Client: The target is cytochrome C biogenesis protein CcdA, or possibly one domain of it: MSQDFVLILVTASQKSEAEQIGQALVEEKLAACCNIVENISSIFHWKGKICREQECLLLIKSTRGNIDDIITRVKKLHSYEVPEIIALPIIAGSDDYLEWVKNEVC

The starting nanobody, numbered sequentially along the chain, is: QVQLQESGGGLVQAGGSLRLSCKASGITLSDYTTTWYRQAPGKERELVALIKTDGDTNTVDSVKGRFTISRDNVQNTVYLEMNNLKPEDTAVYYCNAREGFPGPGYWGQGTQVTVSS

A model of the two together, with the target as the first chain:
Amino acid sequence: MSQDFVLILVTASQKSEAEQIGQALVEEKLAACCNIVENISSIFHWKGKICREQECLLLIKSTRGNIDDIITRVKKLHSYEVPEIIALPIIAGSDDYLEWVKNEVC
Amino acid sequence: QVQLQESGGGLVQAGGSLRLSCKASGITLSDYTTTWYRQAPGKERELVALIKTDGDTNTVDSVKGRFTISRDNVQNTVYLEMNNLKPEDTAVYYCNAREGFPGPGYWGQGTQVTVSS
Repeated sequence: MSQDFVLILVTASQKSEAEQIGQALVEEKLAACCNIVENISSIFHWKGKICREQECLLLIKSTRGNIDDIITRVKKLHSYEVPEIIALPIIAGSDDYLEWVKNEVC
Repeated sequence: QVQLQESGGGLVQAGGSLRLSCKASGITLSDYTTTWYRQAPGKERELVALIKTDGDTNTVDSVKGRFTISRDNVQNTVYLEMNNLKPEDTAVYYCNAREGFPGPGYWGQGTQVTVSS
């Protein structure tokens, strides 16, 4: 039956920061896979001004039961005081892939 | 004007020690996460260690146990104590200070560390 699979999005300022985070999550079996998308453009308000920054985006595949531990671990590693960490449900996927995700995490 | 000035680099033999300093003016480092990065020739910049505003620290596995990051709030300086240095630690070391996301980040000019065999 349905397993609560999640895609967690995290932004990081540098590729090496994203790599450290992804490596730790996979090694600790909090995530089955972390993809890193380089060279994203972030546009946002900061103290009344529009800011533009180049960042990296992590795509983290895991299960719902690991969300809180992932948030805690990412906050520990992240250079931002308030990092972007948001979870989206994976409503469907290929059965073999999702079974692999389930088997590779705690 | 915000400036970060790294110092303390140099040439050292394998097994030796160095202490890098990142001194700030124009900002108070205790309000920022300060991160040390390094970049070897032909390689991408990599995170080494960081210290958060509350003093909590994080260090990458490749240097854990050998490098220690700390902050002196009186001197407005963040240090990287590097012990048991290896040739693969050879790089330009950069200091970065970031208030948080969102927020501006500041970079120093870098200091060269060279570890000979």

Consultant: Every structure and binding effect discussed here is predicted by computation, not measured.

Client: The first round is Asp56Gln + Phe101Trp + Pro102Leu. Binder Asp56, in CDR2, forms a salt bridge with target Lys76, while in CDR3 Phe101 rests on target Tyr80 and Pro102 on Phe44.

Consultant: It comes out behind in the prediction, with no dependable binding mode. Lost charge or added bulk could be responsible.

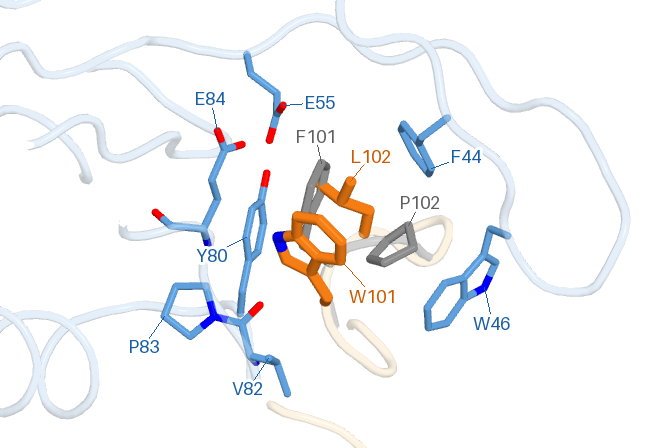
Phe101Trp and Pro102Leu near target Tyr80 and Phe44, with old side chains gray, new ones orange and target residues blue. Each close-up shows one of several predicted models, with close polar atoms joined by dashes; the text counts only contacts that most of the models share.

Client: What about Thr33Leu + Lys52Arg + Phe101Ser? Thr33, in CDR1, hydrogen-bonds to target Glu81 and the Ser79 backbone. Lys52, in CDR2, bonds to the target backbone at Lys75 and His78, and Phe101 contacts target Tyr80.

Consultant: The prediction puts this behind too, and cannot place it reliably. No single mutation can be blamed.

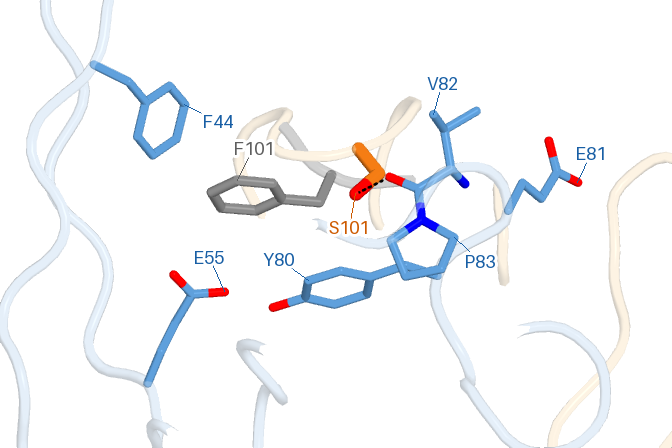
Phe101Ser near target Tyr80 and Val82.

Client: And Thr33Ala alone, removing the hydroxyl that bonds to target Ser79 and Glu81?

Consultant: It comes out level. Alanine still touches Ser79, so those hydrogen bonds seem dispensable. The starting design remains the incumbent.

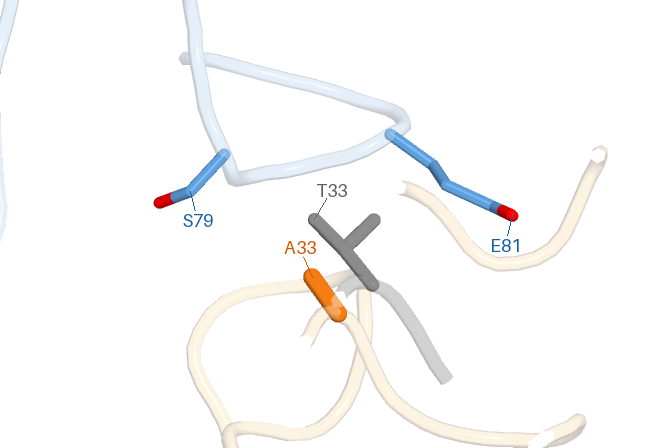
Thr33Ala beside target Ser79 and Glu81.

Client: Thr33Met + Asn58Asp changes that threonine again, plus a CDR2 residue lying against target Leu77.

Consultant: This falls behind, without a convincing modelled complex. Methionine may be too large, as leucine may have been, or aspartate may be unwelcome beside a hydrophobic side chain.

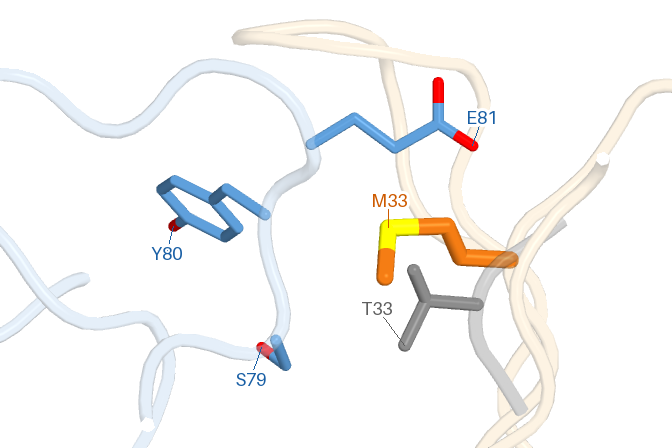
Thr33Met near target Ser79, Tyr80 and Glu81.

Client: How does Phe101Ile fare, replacing the ring against target Tyr80?

Consultant: The prediction is about even. Isoleucine contacts target Tyr80 and Val82, suggesting an aromatic ring is unnecessary.

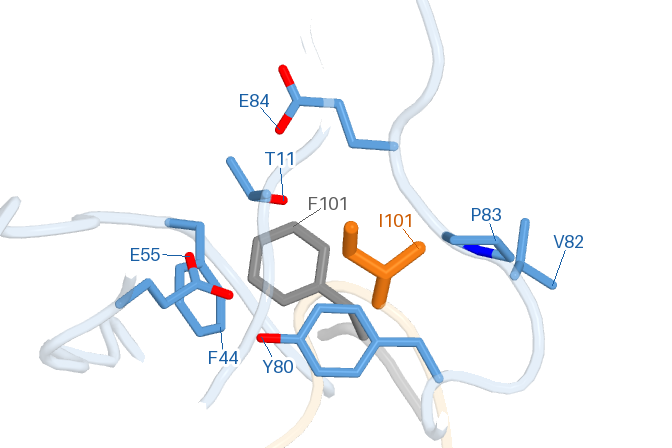
Phe101Ile near target Tyr80 and Val82.

Client: Next is Leu50Phe, in CDR2, where leucine leans on target Ser79.

Consultant: It comes out ahead in the prediction and becomes the incumbent. The ring spans target Leu77, His78 and Ser79, probably covering that helix end and loop more fully. Binder Lys52 gains a bond to the target's Tyr80 backbone and Tyr37 one to target Ser13, though binder Asn58 leaves Leu77.

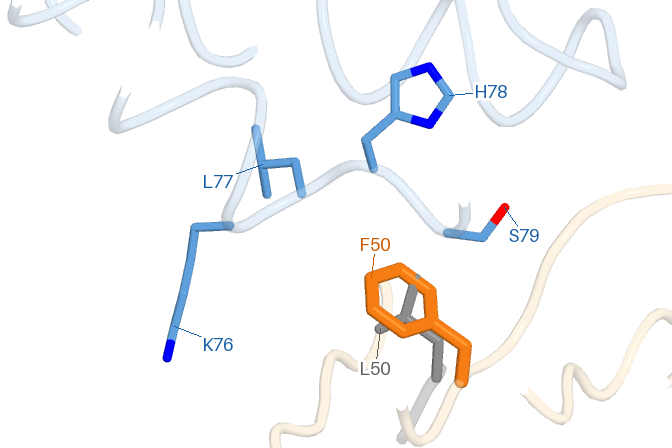
Leu50Phe beside target Leu77, His78 and Ser79.

Client: Then Thr35Val + Thr53Asp + Arg98Gly? Thr35, in CDR1, grazes target Ser79. Thr53, in CDR2, hydrogen-bonds to target Glu81, and Arg98, in CDR3, lies against target Tyr80.

Consultant: That lands far behind, with no trustworthy predicted placement. Aspartate could repel Glu81, and glycine gives up the side chain covering Tyr80, but these effects cannot be separated.

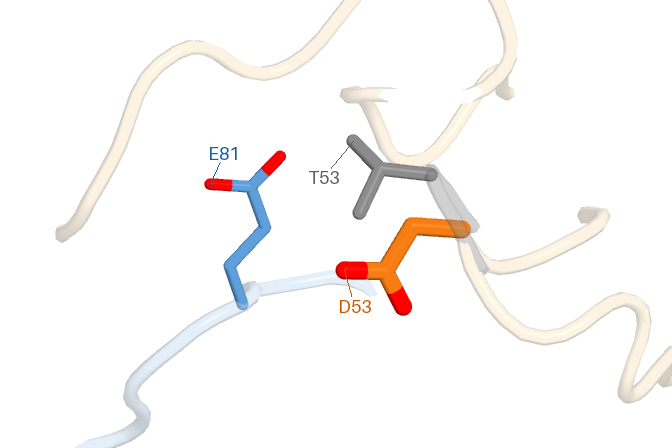
Thr53Asp beside target Glu81.

Client: Gly105Gln adds a side chain at a CDR3 position with no consistent target contact.

Consultant: The prediction hardly moves. Glutamine only brushes target Glu53, apparently adding little, and is not kept.

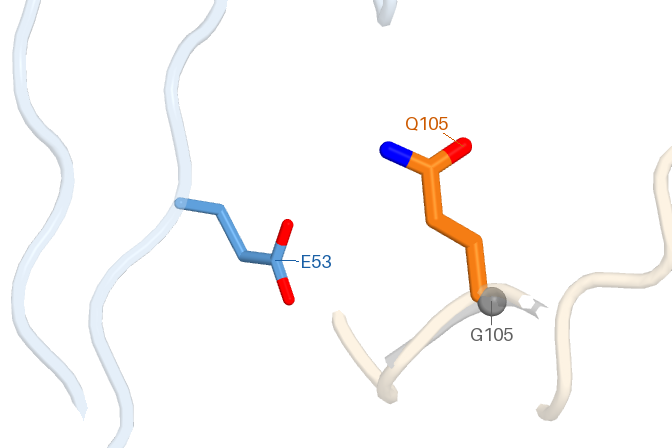
Gly105Gln near target Glu53.

Client: What of Glu99Thr? This CDR3 glutamate lies against target Trp46 and forms a salt bridge with Lys47.

Consultant: Threonine comes out far behind, and the modelled binding mode becomes uncertain. Being short and neutral, it cannot replace the salt bridge, which suggests the acid is an anchor.

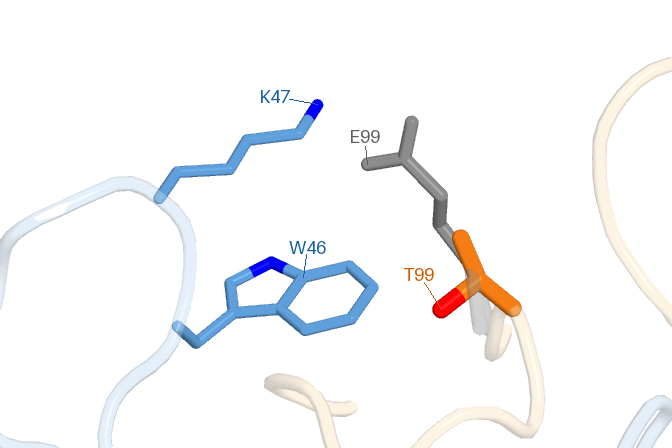
Glu99Thr near target Trp46 and Lys47.

Client: And Pro104Ser, where the CDR3 proline sits against target Trp46?

Consultant: It is a tie in the prediction, so proline stays. Serine makes no lasting contact, but binder Phe101 now reaches Trp46, perhaps compensating.

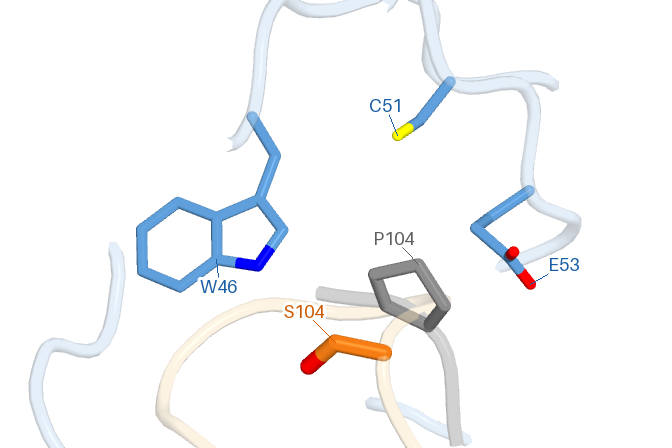
Pro104Ser near target Trp46, Cys51 and Glu53.

Client: Thr33Ala returns, now alongside Phe50. The threonine still bonds to target Ser79 and Glu81.

Consultant: This time it comes out ahead and is carried forward. Alanine only skims those residues. Binder Gly105 gains a backbone bond to target Glu53, while binder Asp56 loses its salt bridge. A smaller side chain may let the Phe50 design settle differently, though the contacts offer no clear explanation.

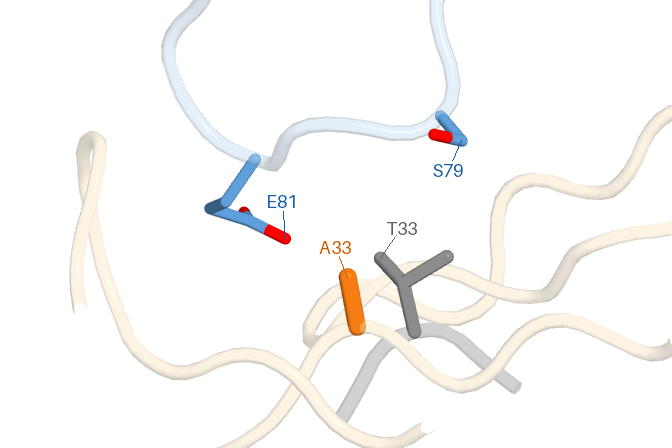
Thr33Ala near target Ser79 and Glu81.

Client: What does Pro104Ser do on this incumbent, where proline touches target Trp46 and Cys51?

Consultant: Again the prediction is level, and it is not adopted. Serine finds no stable partner. Binder Asp56 regains its salt bridge as Arg98 loses one with target Glu53, possibly an even trade.

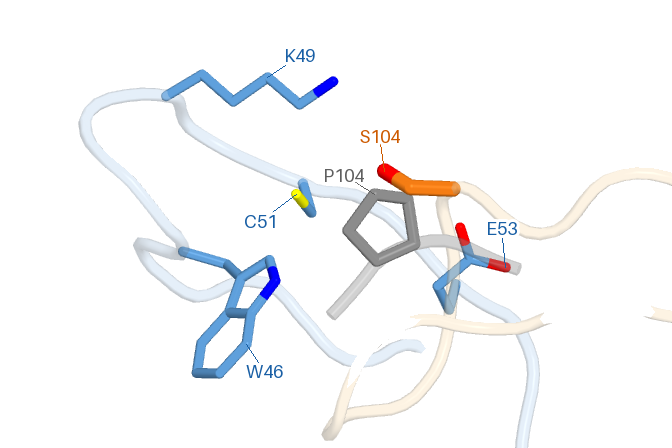
Pro104Ser near target Trp46, Lys49, Cys51 and Glu53.

Client: Consider Phe50His + Thr53Arg + Gly103Tyr. Phe50 covers target Leu77 through Ser79, Thr53 bonds to target Glu81, and Gly103, in CDR3, lightly touches target Phe44 and Trp46.

Consultant: The incumbent stays ahead in the prediction. Yet histidine keeps the ring's contacts and bonds to the His78 backbone, arginine forms a salt bridge with Glu81, and tyrosine meets both aromatics. These contacts do not explain the setback, though burying polar groups may cost more than it returns.

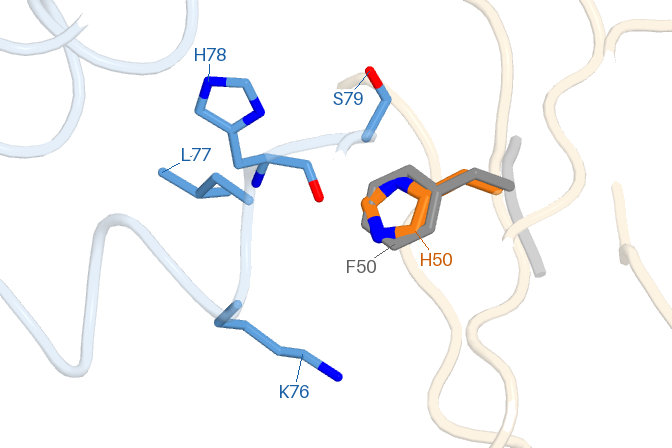
Phe50His beside target Leu77, His78 and Ser79.

Client: How about Phe101Ser + Pro102His + Pro104Ser? These residues currently contact target Val82, Phe44, and Trp46 with Cys51, respectively.

Consultant: The combination comes out ahead and takes over as incumbent. Ser101 stays against Val82, and His102 keeps Phe44 while hydrogen-bonding to target Glu55. Ser104 now touches Phe44 and Trp46 and bonds to target Glu53. Replacing both prolines may free the loop to meet these acidic strand residues, but the credit belongs to the set.

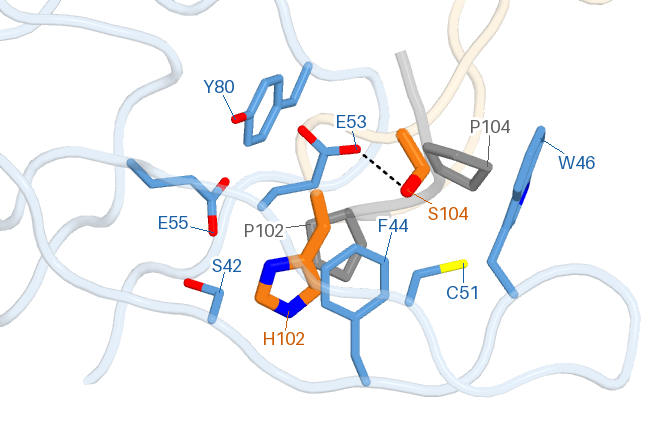
Pro104Ser and Pro102His near target Phe44, Trp46, Glu53 and Glu55.

Client: Next comes Glu99Asp + Gly100Arg + Ser101Thr, all in CDR3. Glu99 engages target Trp46 and Lys47, Gly100 pairs backbone to backbone with target Val82, and Ser101 touches that valine.

Consultant: It slips behind in the prediction. Aspartate preserves the bonds to Trp46 and Lys47, and threonine bonds to Val82's backbone. Arginine loses glycine's backbone pairing and makes only glancing contacts, so it is the likeliest cause, though not isolated.

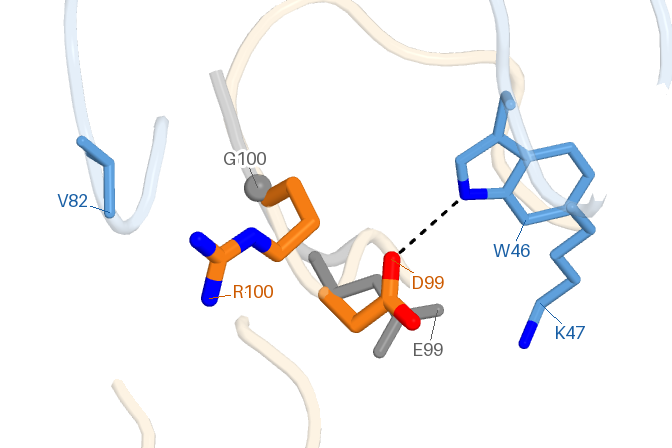
Glu99Asp and Gly100Arg near target Trp46, Lys47 and Val82.

Client: And Arg98Lys + Gly103Asn? Arg98 rests on target Tyr80, and Gly103's backbone bonds to target Glu55 and Tyr80.

Consultant: The prediction puts this pair ahead, and both are kept. Lysine still lies on Tyr80. Asparagine retains glycine's bonds and adds others to the target backbone at Ser13 and Gln54. Binder Gly100 and Ser101 also gain bonds to the target backbone, while Ser104 releases Glu53. The richer network plausibly explains the gain, although neither mutation appears alone.

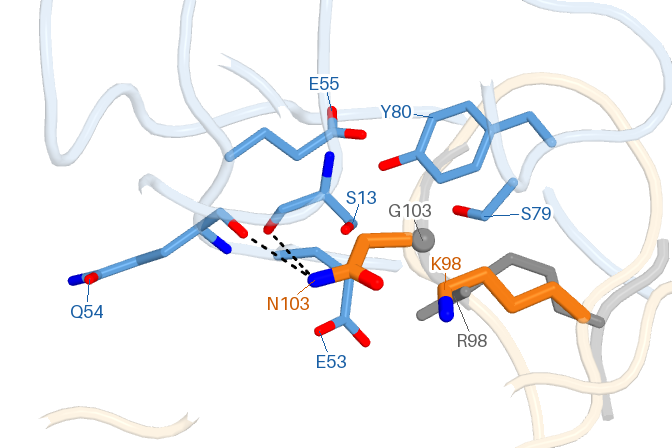
Gly103Asn and Arg98Lys near target Ser13, Gln54, Glu55 and Tyr80.

Client: What about Gly100Ala? The glycine now pairs with the target backbone at Glu81 and Val82.

Consultant: Alanine comes out behind in the prediction. It keeps the pairing and touches Val82, but binder Ala33 loses contact with Glu81. As with arginine, a side chain here may disturb a close fit or a backbone shape that suits glycine.

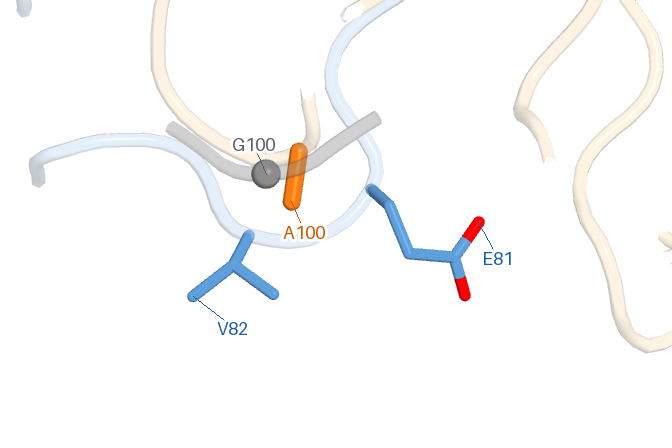
Gly100Ala beside target Glu81 and Val82.

Client: Which design is best overall?

Consultant: The one carrying Thr33Ala + Leu50Phe + Arg98Lys + Phe101Ser + Pro102His + Gly103Asn + Pro104Ser. It comes out far ahead of the start in the prediction, with a confidently modelled interface.

Its sequence is: QVQLQESGGGLVQAGGSLRLSCKASGITLSDYATTWYRQAPGKERELVAFIKTDGDTNTVDSVKGRFTISRDNVQNTVYLEMNNLKPEDTAVYYCNAKEGSHNSGYWGQGTQVTVSS

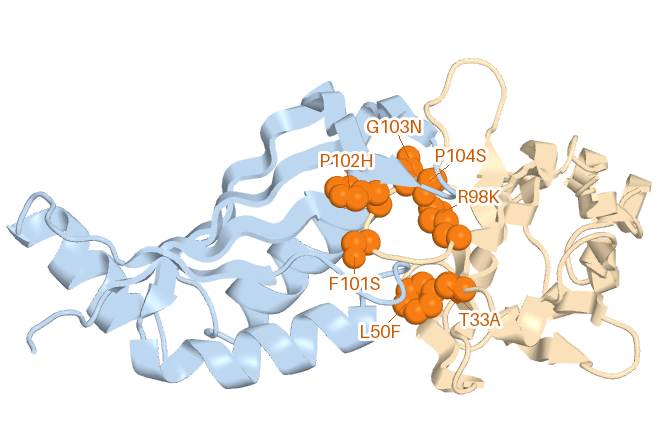
The final complex, with the target pale blue, the binder pale orange and side chains that differ from the start as orange spheres.

Client: So what does this target want from a binder?

Consultant: The predictions favor close coverage of target Lys75 through Val82. That means a hydrophobic ring at binder position 50, a small residue at 33 and glycine at 100 for backbone pairing. The best design also keeps Lys52 bonding to the target backbone, Thr53 to Glu81, Asp56 opposite Lys76 and a long side chain at 98 over Tyr80.

Along the target's strands, the predictions favor an acid at binder position 99, facing Trp46 and Lys47. They also favor polar residues at 101 through 104, introduced in combination, which together bond to target Ser13, Gln54, Glu55 and Val82 and cover Phe44. Binder framework residues Tyr37, Arg45 and Leu47 add contacts with the target stretch from Ser13 to Glu17.

Avoid removing the acid at 99 or adding a side chain at 100. Bulk at 33 and an acid at 53 are also suspect, though they appear only in combinations. Extra contacts alone do not guarantee better predicted binding, and a mutation that is neutral in one design can help in another.